Researcher: A phenylalanine ringed by binder side chains marks this site on the chromosome partitioning protein ParA from Rickettsiaceae.

The target is: MSYNAQIIVIVNQKGGVGKTTTATNLATAFAATGKKTLLVDLDPQGNVGIGFGINKLSTDKSIYQVFVNHNINIPEQAYNIVQSLITPTIVPNLDIIISNMDLSATEIELISQEEKESKLKSALSNIQSQYDYIIVDCLPSLGLLTLNALMAATQVIIPMQCEFLALVGLSQLLKIIDRFKKNFNPNLKIQGILLTMHDRRNKLTLQVEEDVRKHLADLVFKTVIPRNVRISEAPSFGKPVILYDHKCLGSIAYMHLAKEILDNN

The starting 79-residue minibinder is: MSRRDEVDEFLRFLRELHEIFQDFVREFREAKRSGKLTEEKAEEIIEKYFRKRGRVDDDEDFDEDIRMLKDYGKKFVER

Folding the sequences together gives this model.
Amino acid sequence: MSYNAQIIVIVNQKGGVGKTTTATNLATAFAATGKKTLLVDLDPQGNVGIGFGINKLSTDKSIYQVFVNHNINIPEQAYNIVQSLITPTIVPNLDIIISNMDLSATEIELISQEEKESKLKSALSNIQSQYDYIIVDCLPSLGLLTLNALMAATQVIIPMQCEFLALVGLSQLLKIIDRFKKNFNPNLKIQGILLTMHDRRNKLTLQVEEDVRKHLADLVFKTVIPRNVRISEAPSFGKPVILYDHKCLGSIAYMHLAKEILDNN
Amino acid sequence: MSRRDEVDEFLRFLRELHEIFQDFVREFREAKRSGKLTEEKAEEIIEKYFRKRGRVDDDEDFDEDIRMLKDYGKKFVER
Repeated sequence: MSYNAQIIVIVNQKGGVGKTTTATNLATAFAATGKKTLLVDLDPQGNVGIGFGINKLSTDKSIYQVFVNHNINIPEQAYNIVQSLITPTIVPNLDIIISNMDLSATEIELISQEEKESKLKSALSNIQSQYDYIIVDCLPSLGLLTLNALMAATQVIIPMQCEFLALVGLSQLLKIIDRFKKNFNPNLKIQGILLTMHDRRNKLTLQVEEDVRKHLADLVFKTVIPRNVRISEAPSFGKPVILYDHKCLGSIAYMHLAKEILDNN
Repeated sequence: MSRRDEVDEFLRFLRELHEIFQDFVREFREAKRSGKLTEEKAEEIIEKYFRKRGRVDDDEDFDEDIRMLKDYGKKFVER
């Protein structure tokens, strides 16, 4: 088989925009359609594991090992390292690799290392044939971990709220991605910009949405993720919202997003 | 320029932009919280941000985005 997974990175330097929720529920939606899916957590806060009720693994069972294990650049050993990190979830066809706070030290620990930007790419290349989709949840920063995600990625999804500060952040992020493509990963594409926590009754939301679609037309997903209390409740129950309440507007929206992405592939 | 130098330069670029954006967000929110966010103050904060970003980012299409975002900033002062 000459097939490689699509590696979709969920990125925005602004926090609280729905990155982890999007990563978790999009991965769940892909798995629900029968796609073999891996969800990788690159945020030291470890919210992916918490959201699946998987939060008592040791440091040697987290994505941190990808960055600090010197053998990750040796293919056969990299395969064994990564396989040991993969954890099944309650969702059929969905596996995860969790993170923890040890990941926050990687920028300092790797500062002088060769190929520090390619650790994630090397790790994923050895297991990529096992999956149709790999989803990477990035932390809300612009540093070495984000660079590793962009090096590994085939596609980027940018979740954002319809507000002024988000527009400023979006304009910066688009320039960063464009410069990154030119210098490091020319095949990287923006899958889309996802409007999250959308409240159609809010005049400002509609104004921002209208202008983003006017300026960036083809980059904005047709699907929007509504503001929905069920989305915020689900992590407390250790479940993605699609499992927590499959009939709520949030769950329906993430299933529509998955369909929109799959139809465009 | 070596691959390692390119990576280190890009990481410095990322760090600078991250800090510039975080400073912008803090300054804008503080002005709004304190009731001091006038149209003139919003334009000042936005212009400062793009001036700092422009010293790091050399994209030619930048001026149209600045104008749009300055106009948006004024709207958010009014509500």

Modeller: That is the target's Phe164; any residue numbered above 79 belongs to the target. All structures and verdicts on binding here are computed, not measured.

Researcher: The binder's Phe28 rests against Phe164 and Leu165, and its Asp61 grazes Lys175. Would a variant with tyrosine in place of Phe28 and asparagine in place of Asp61 outcompete the starting baseline?

Modeller: Plausibly not; they are predicted to be evenly matched. Tyrosine keeps both contacts, suggesting room for its hydroxyl, while Asn61 has no steady partner.

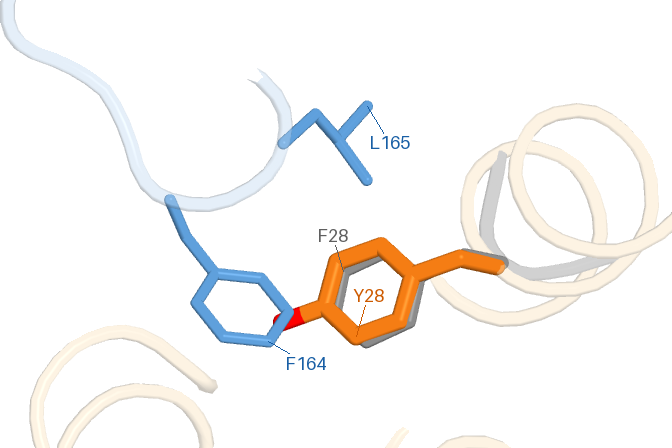
Tyrosine (orange) in place of Phe28 (gray), with the target's Phe164 and Leu165 (blue). The close-ups each come from a single predicted structure, whose polar contacts are dashed; some don't hold up in repeat predictions, and the text doesn't count them.

Researcher: The binder's Phe10 sits among Leu147, Arg179, Phe180 and Phe184; its Leu11 meets Gly143, Leu144 and Leu147. Would tyrosine in place of Phe10 and isoleucine in place of Leu11 disrupt binding?

Modeller: Yes, predicted binding weakens. Tyr10 adds a hydrogen bond to Ile176's backbone, but Ile11 reaches only Leu147. Either burying a hydroxyl or changing the branching could be responsible.

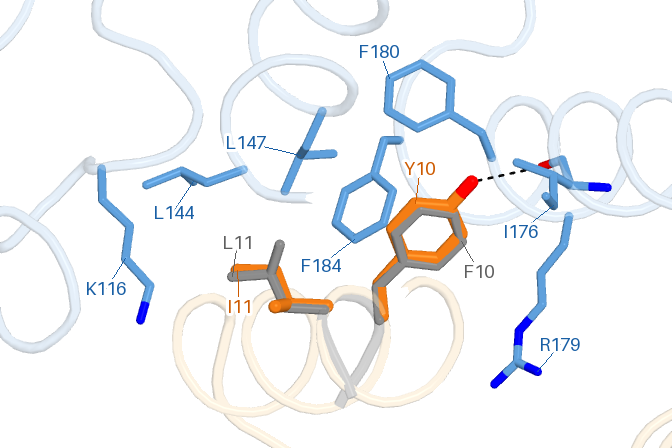
Tyrosine and isoleucine in place of Phe10 and Leu11, with Leu144, Leu147, Ile176 and Phe180.

Researcher: The binder's Arg4 bonds to Ser112's backbone and pairs with Glu114; its Phe62 brushes Lys175. How does a variant with glutamate in place of Arg4 and valine in place of Phe62 bind?

Modeller: About as the baseline does, in the prediction. Both arginine bonds vanish and Val62 makes no lasting contact, so those bonds seem dispensable.

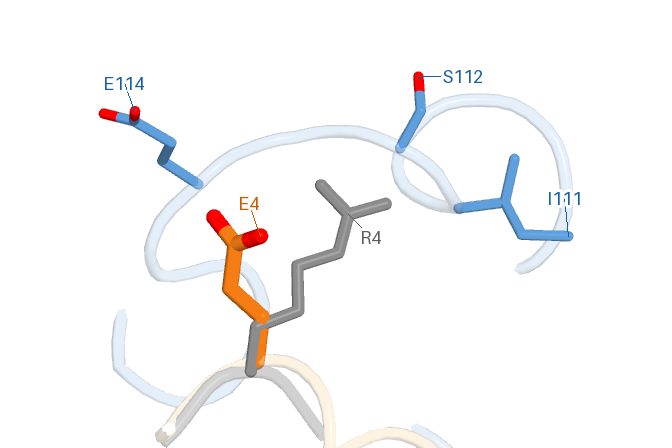
Glutamate in place of Arg4, with Ser112 and Glu114.

Researcher: The binder's Phe13 touches Ile176 and Arg179; its Leu69 touches Phe164, Leu167 and Val168. Does binding improve with lysine in place of Phe13 and aspartate in place of Leu69?

Modeller: No, predicted binding declines sharply. Lys13 faces the likewise positive Arg179, and Asp69 hardly reaches the hydrophobic patch. Both charges probably fit poorly.

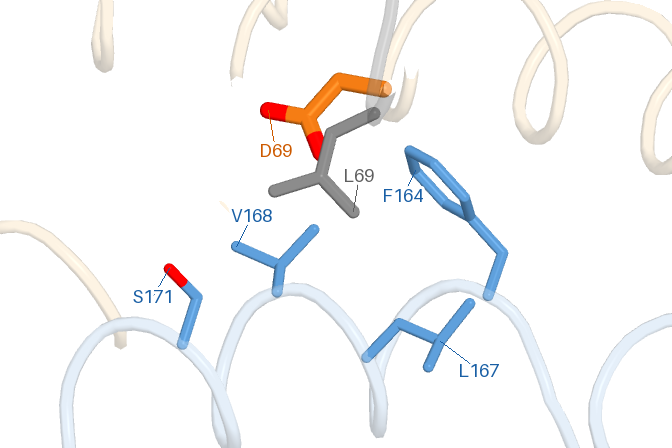
Aspartate in place of Leu69, with Phe164, Leu167 and Val168.

Researcher: The binder's Phe21 meets the target's Gln13, Lys14, Val168 and Gly169; binder Met68 meets His215. Will leucine in place of Phe21 and phenylalanine in place of Met68 engage the target more strongly?

Modeller: Yes, more strongly as modelled, and this becomes the baseline. Leu21 trades the target's Lys14 for Gln172, while Phe68 adds Leu167 and Asp211. The ring's wider coverage may help, though neither replacement is tested alone.

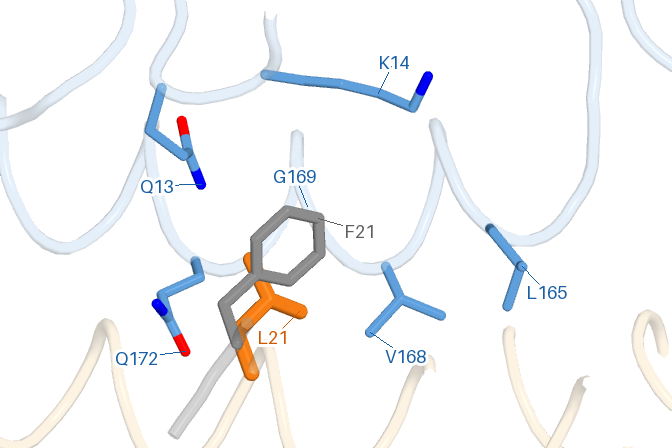
Leucine in place of Phe21, with the target's Gln13, Lys14, Val168 and Gln172.

Researcher: The binder's Val7 touches Glu117, near Phe10's hydrophobic pocket. Would phenylalanine in place of Val7 and histidine in place of Phe10 outcompete the baseline?

Modeller: No, the variant is predicted to lose heavily. His10 keeps the pocket contacts, and Phe7 adds Lys116, Leu144, Leu147, Met151 and Phe184. Contacts alone don't explain the loss.

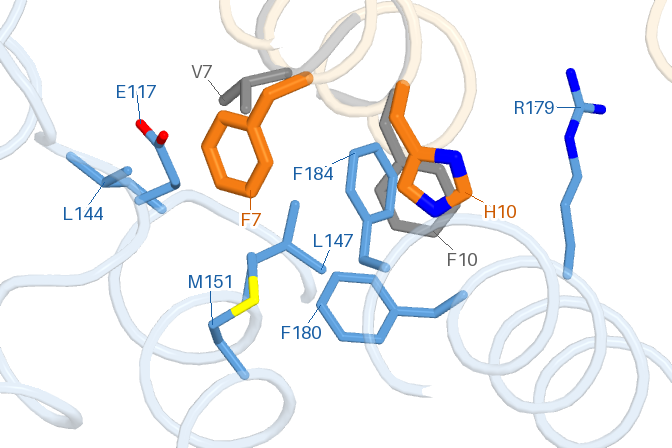
Phenylalanine and histidine in place of Val7 and Phe10, with Glu117, Leu147 and Phe184.

Researcher: The binder's Arg53 hydrogen-bonds to Ser171 and lies against Gln172. Would glutamate in place of Arg53, with phenylalanine in place of Val7 beside Glu117, disrupt binding?

Modeller: Yes, severely, by prediction. Glu53 loses both partners, while Phe7 again spreads across the target. Two large losses sharing Phe7 suggest crowding, without isolating it.

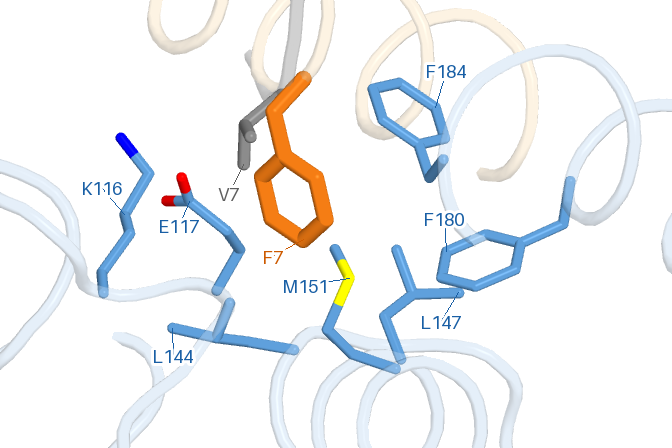
Phenylalanine in place of Val7, with Lys116, Glu117, Leu144 and Leu147.

Researcher: The binder's Tyr49 covers Val168 and hydrogen-bonds to Gln172; its Asp57 skims Arg179. How does a variant with glutamine in place of Tyr49 and asparagine in place of Asp57 bind?

Modeller: More weakly than the baseline, as computed. Asn57 gains a hydrogen bond to Arg179, but Gln49 scarcely reaches either partner, perhaps lacking the ring's length and surface.

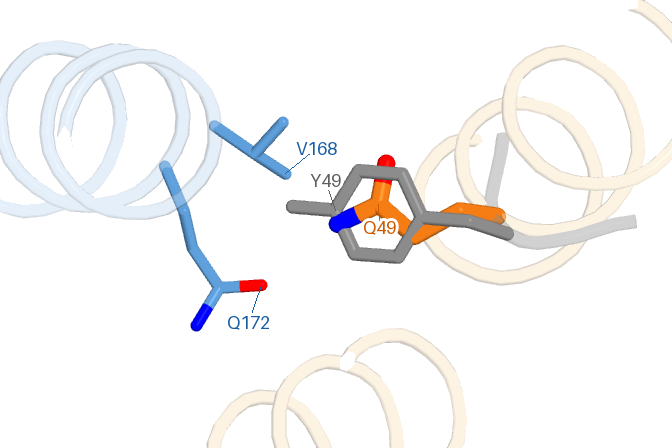
Glutamine in place of Tyr49, with Val168 and Gln172.

Researcher: The binder's Val56 grazes Arg179, and its Phe62 now leans on Lys175. Does binding improve with glutamine in place of Val56 and aspartate in place of Phe62?

Modeller: No, predicted binding falls steeply. Asp62 forms a salt bridge with Lys175, but Gln56 has no steady partner, and the binder's Leu17 and Leu21 lose Gln172. Removing two hydrophobic side chains may unsettle the helical bundle.

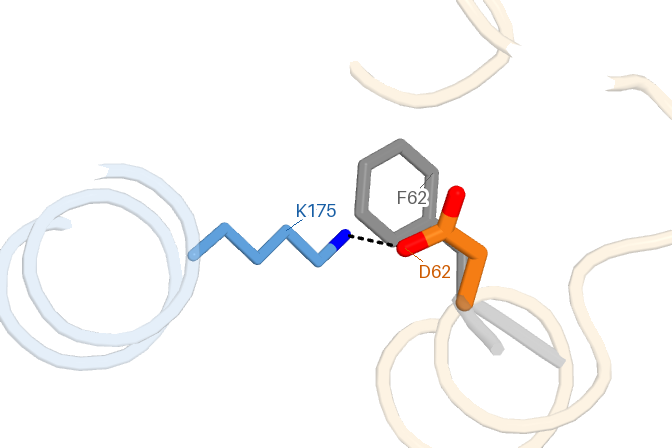
Aspartate in place of Phe62, with Lys175.

Researcher: In the binder's third helix, Leu69 now touches Leu167 and Val168. Its Tyr72 meets Phe164, Leu167, Val208 and Asp211, and bonds to the target's backbone. Will phenylalanine in place of Leu69 and methionine in place of Tyr72 engage the target more strongly?

Modeller: Yes, stronger binding is predicted, and both join the baseline. Phe69 adds Phe164 and Ser171; Met72 gives up Leu167 and the hydrogen bonds. A larger ring beside a flexible neighbour may fit this hydrophobic patch better.

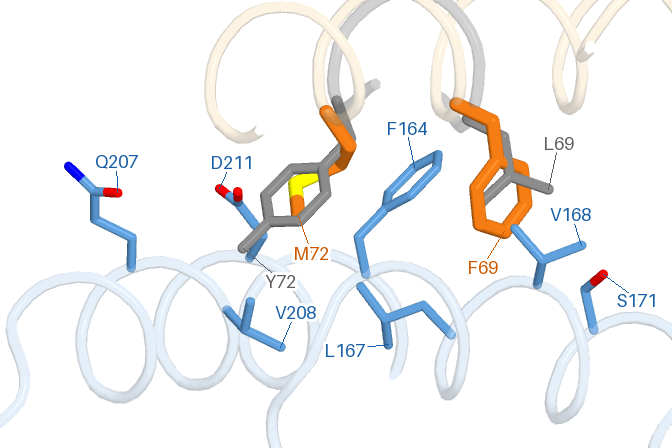
Phenylalanine and methionine in place of Leu69 and Tyr72, with Phe164, Leu167, Val168 and Val208.

Researcher: The binder's Arg3 pairs with Glu117 and touches Phe184; its Gly73 just reaches Phe164. Would tryptophan in place of Arg3 and aspartate in place of Gly73 outcompete the baseline?

Modeller: No, the variant is expected to lose badly. Trp3 swaps the salt bridge for a hydrogen bond and adds Met151. Asp73 presses a charge against Phe164, probably at a cost.

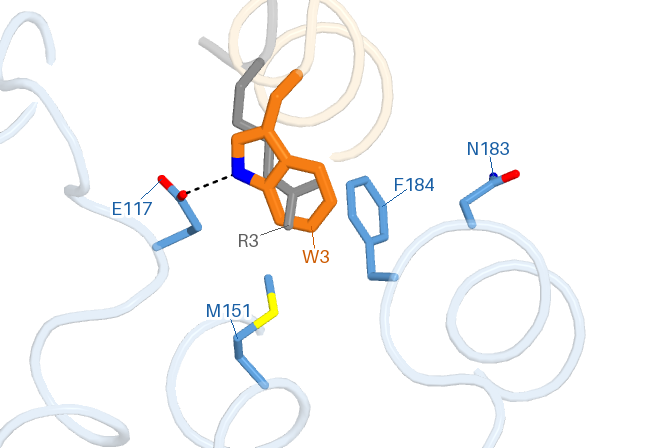
Tryptophan in place of Arg3, with Glu117, Met151 and Phe184.

Researcher: The binder's Phe10 fills its pocket, while its His18 only brushes Gln172. Would histidine in place of Phe10 and glutamine in place of His18 disrupt binding?

Modeller: No, predicted binding looks undisturbed, and the baseline stays. His10 loses Leu147 and Arg179, while Gln18 hydrogen-bonds to Leu142's backbone, possibly compensating.

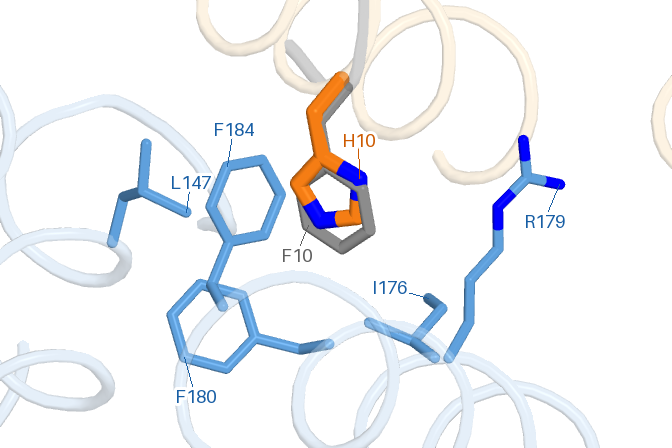
Histidine in place of Phe10, with Leu147, Arg179, Phe180 and Phe184.

Researcher: The binder's Arg3 and Arg53 still bond to Glu117 and Ser171, respectively. How does a variant with tryptophan in place of Arg3 and alanine in place of Arg53 bind?

Modeller: More weakly, as modelled. Trp3 behaves as before, and Ala53 falls short of the target. Losing either arginine could explain it.

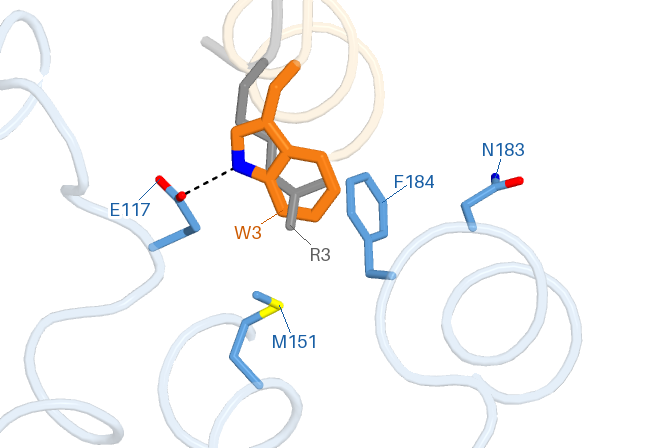
Tryptophan in place of Arg3, with Glu117, Met151, Asn183 and Phe184.

Researcher: The binder's Arg4 bonds to Ser112, and its Leu14 touches Leu142 and Ile176. Does binding improve with valine in place of Arg4 and methionine in place of Leu14?

Modeller: No, predicted binding is on a par. Val4 loses contact, while Met14 keeps both partners and adds Gly143, apparently an equivalent hydrophobic fit.

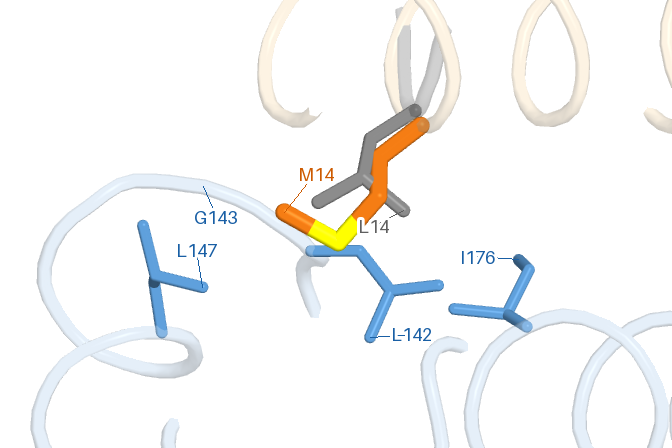
Methionine in place of Leu14, with Leu142, Gly143 and Ile176.

Researcher: The binder's Phe10 occupies its pocket, and its Phe28 covers Phe164 and Leu165. Will glutamine in place of Phe10 and valine in place of Phe28 engage the target more strongly?

Modeller: No, less strongly, by prediction. Gln10 keeps only Phe180 and Phe184, and Val28 loses Phe164. Reduced hydrophobic coverage is the likely cause.

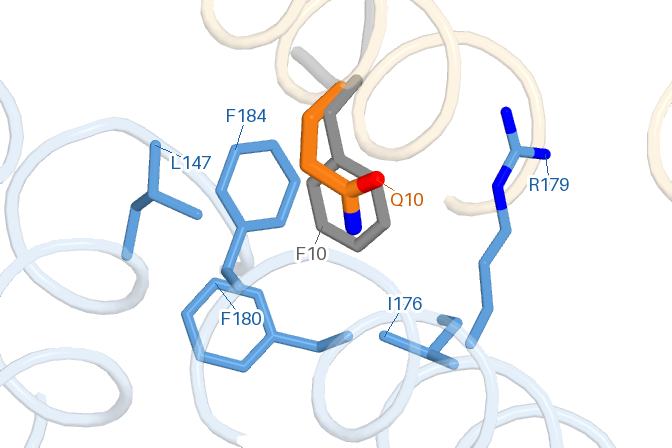
Glutamine in place of Phe10, with Leu147, Arg179, Phe180 and Phe184.

Researcher: Which design is best overall?

Modeller: The one carrying Leu21, Phe68, Phe69 and Met72, predicted to bind better than the start through a confidently modelled interface: MSRRDEVDEFLRFLRELHEILQDFVREFREAKRSGKLTEEKAEEIIEKYFRKRGRVDDDEDFDEDIRFFKDMGKKFVER

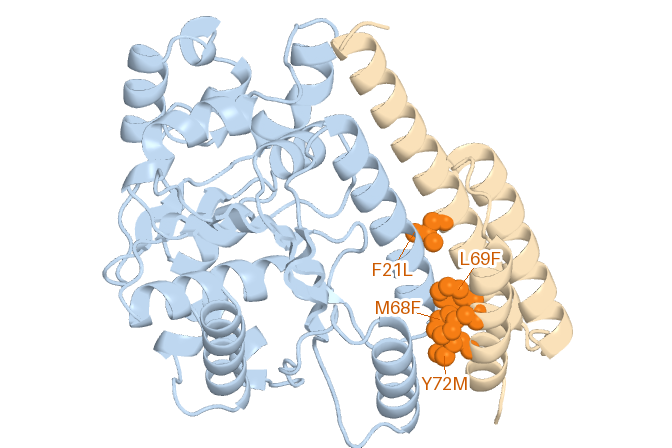
The final complex, with the target pale blue, the binder pale orange and changed side chains as orange spheres.

Researcher: What does this target want from a binder?

Modeller: The predictions favor hydrophobic coverage around Phe164, Leu167 and Val168, using rings at binder positions 28 and 69 and methionine at 72, with Leu21 and Phe68 nearby. The binder's Phe10, Leu11 and a leucine or methionine at 14 cover a second patch around Leu147, Ile176 and Phe184. Between the patches, its long Tyr49 and Arg53 hydrogen-bond to Gln172 and Ser171. Position 4 looks tolerant.

They disfavor charges at binder positions 13, 62, 69 and 73, bulky rings at 3 and 7, and shorter side chains at 49 and 53. Replacements always come in pairs here, so each single-position preference remains an inference.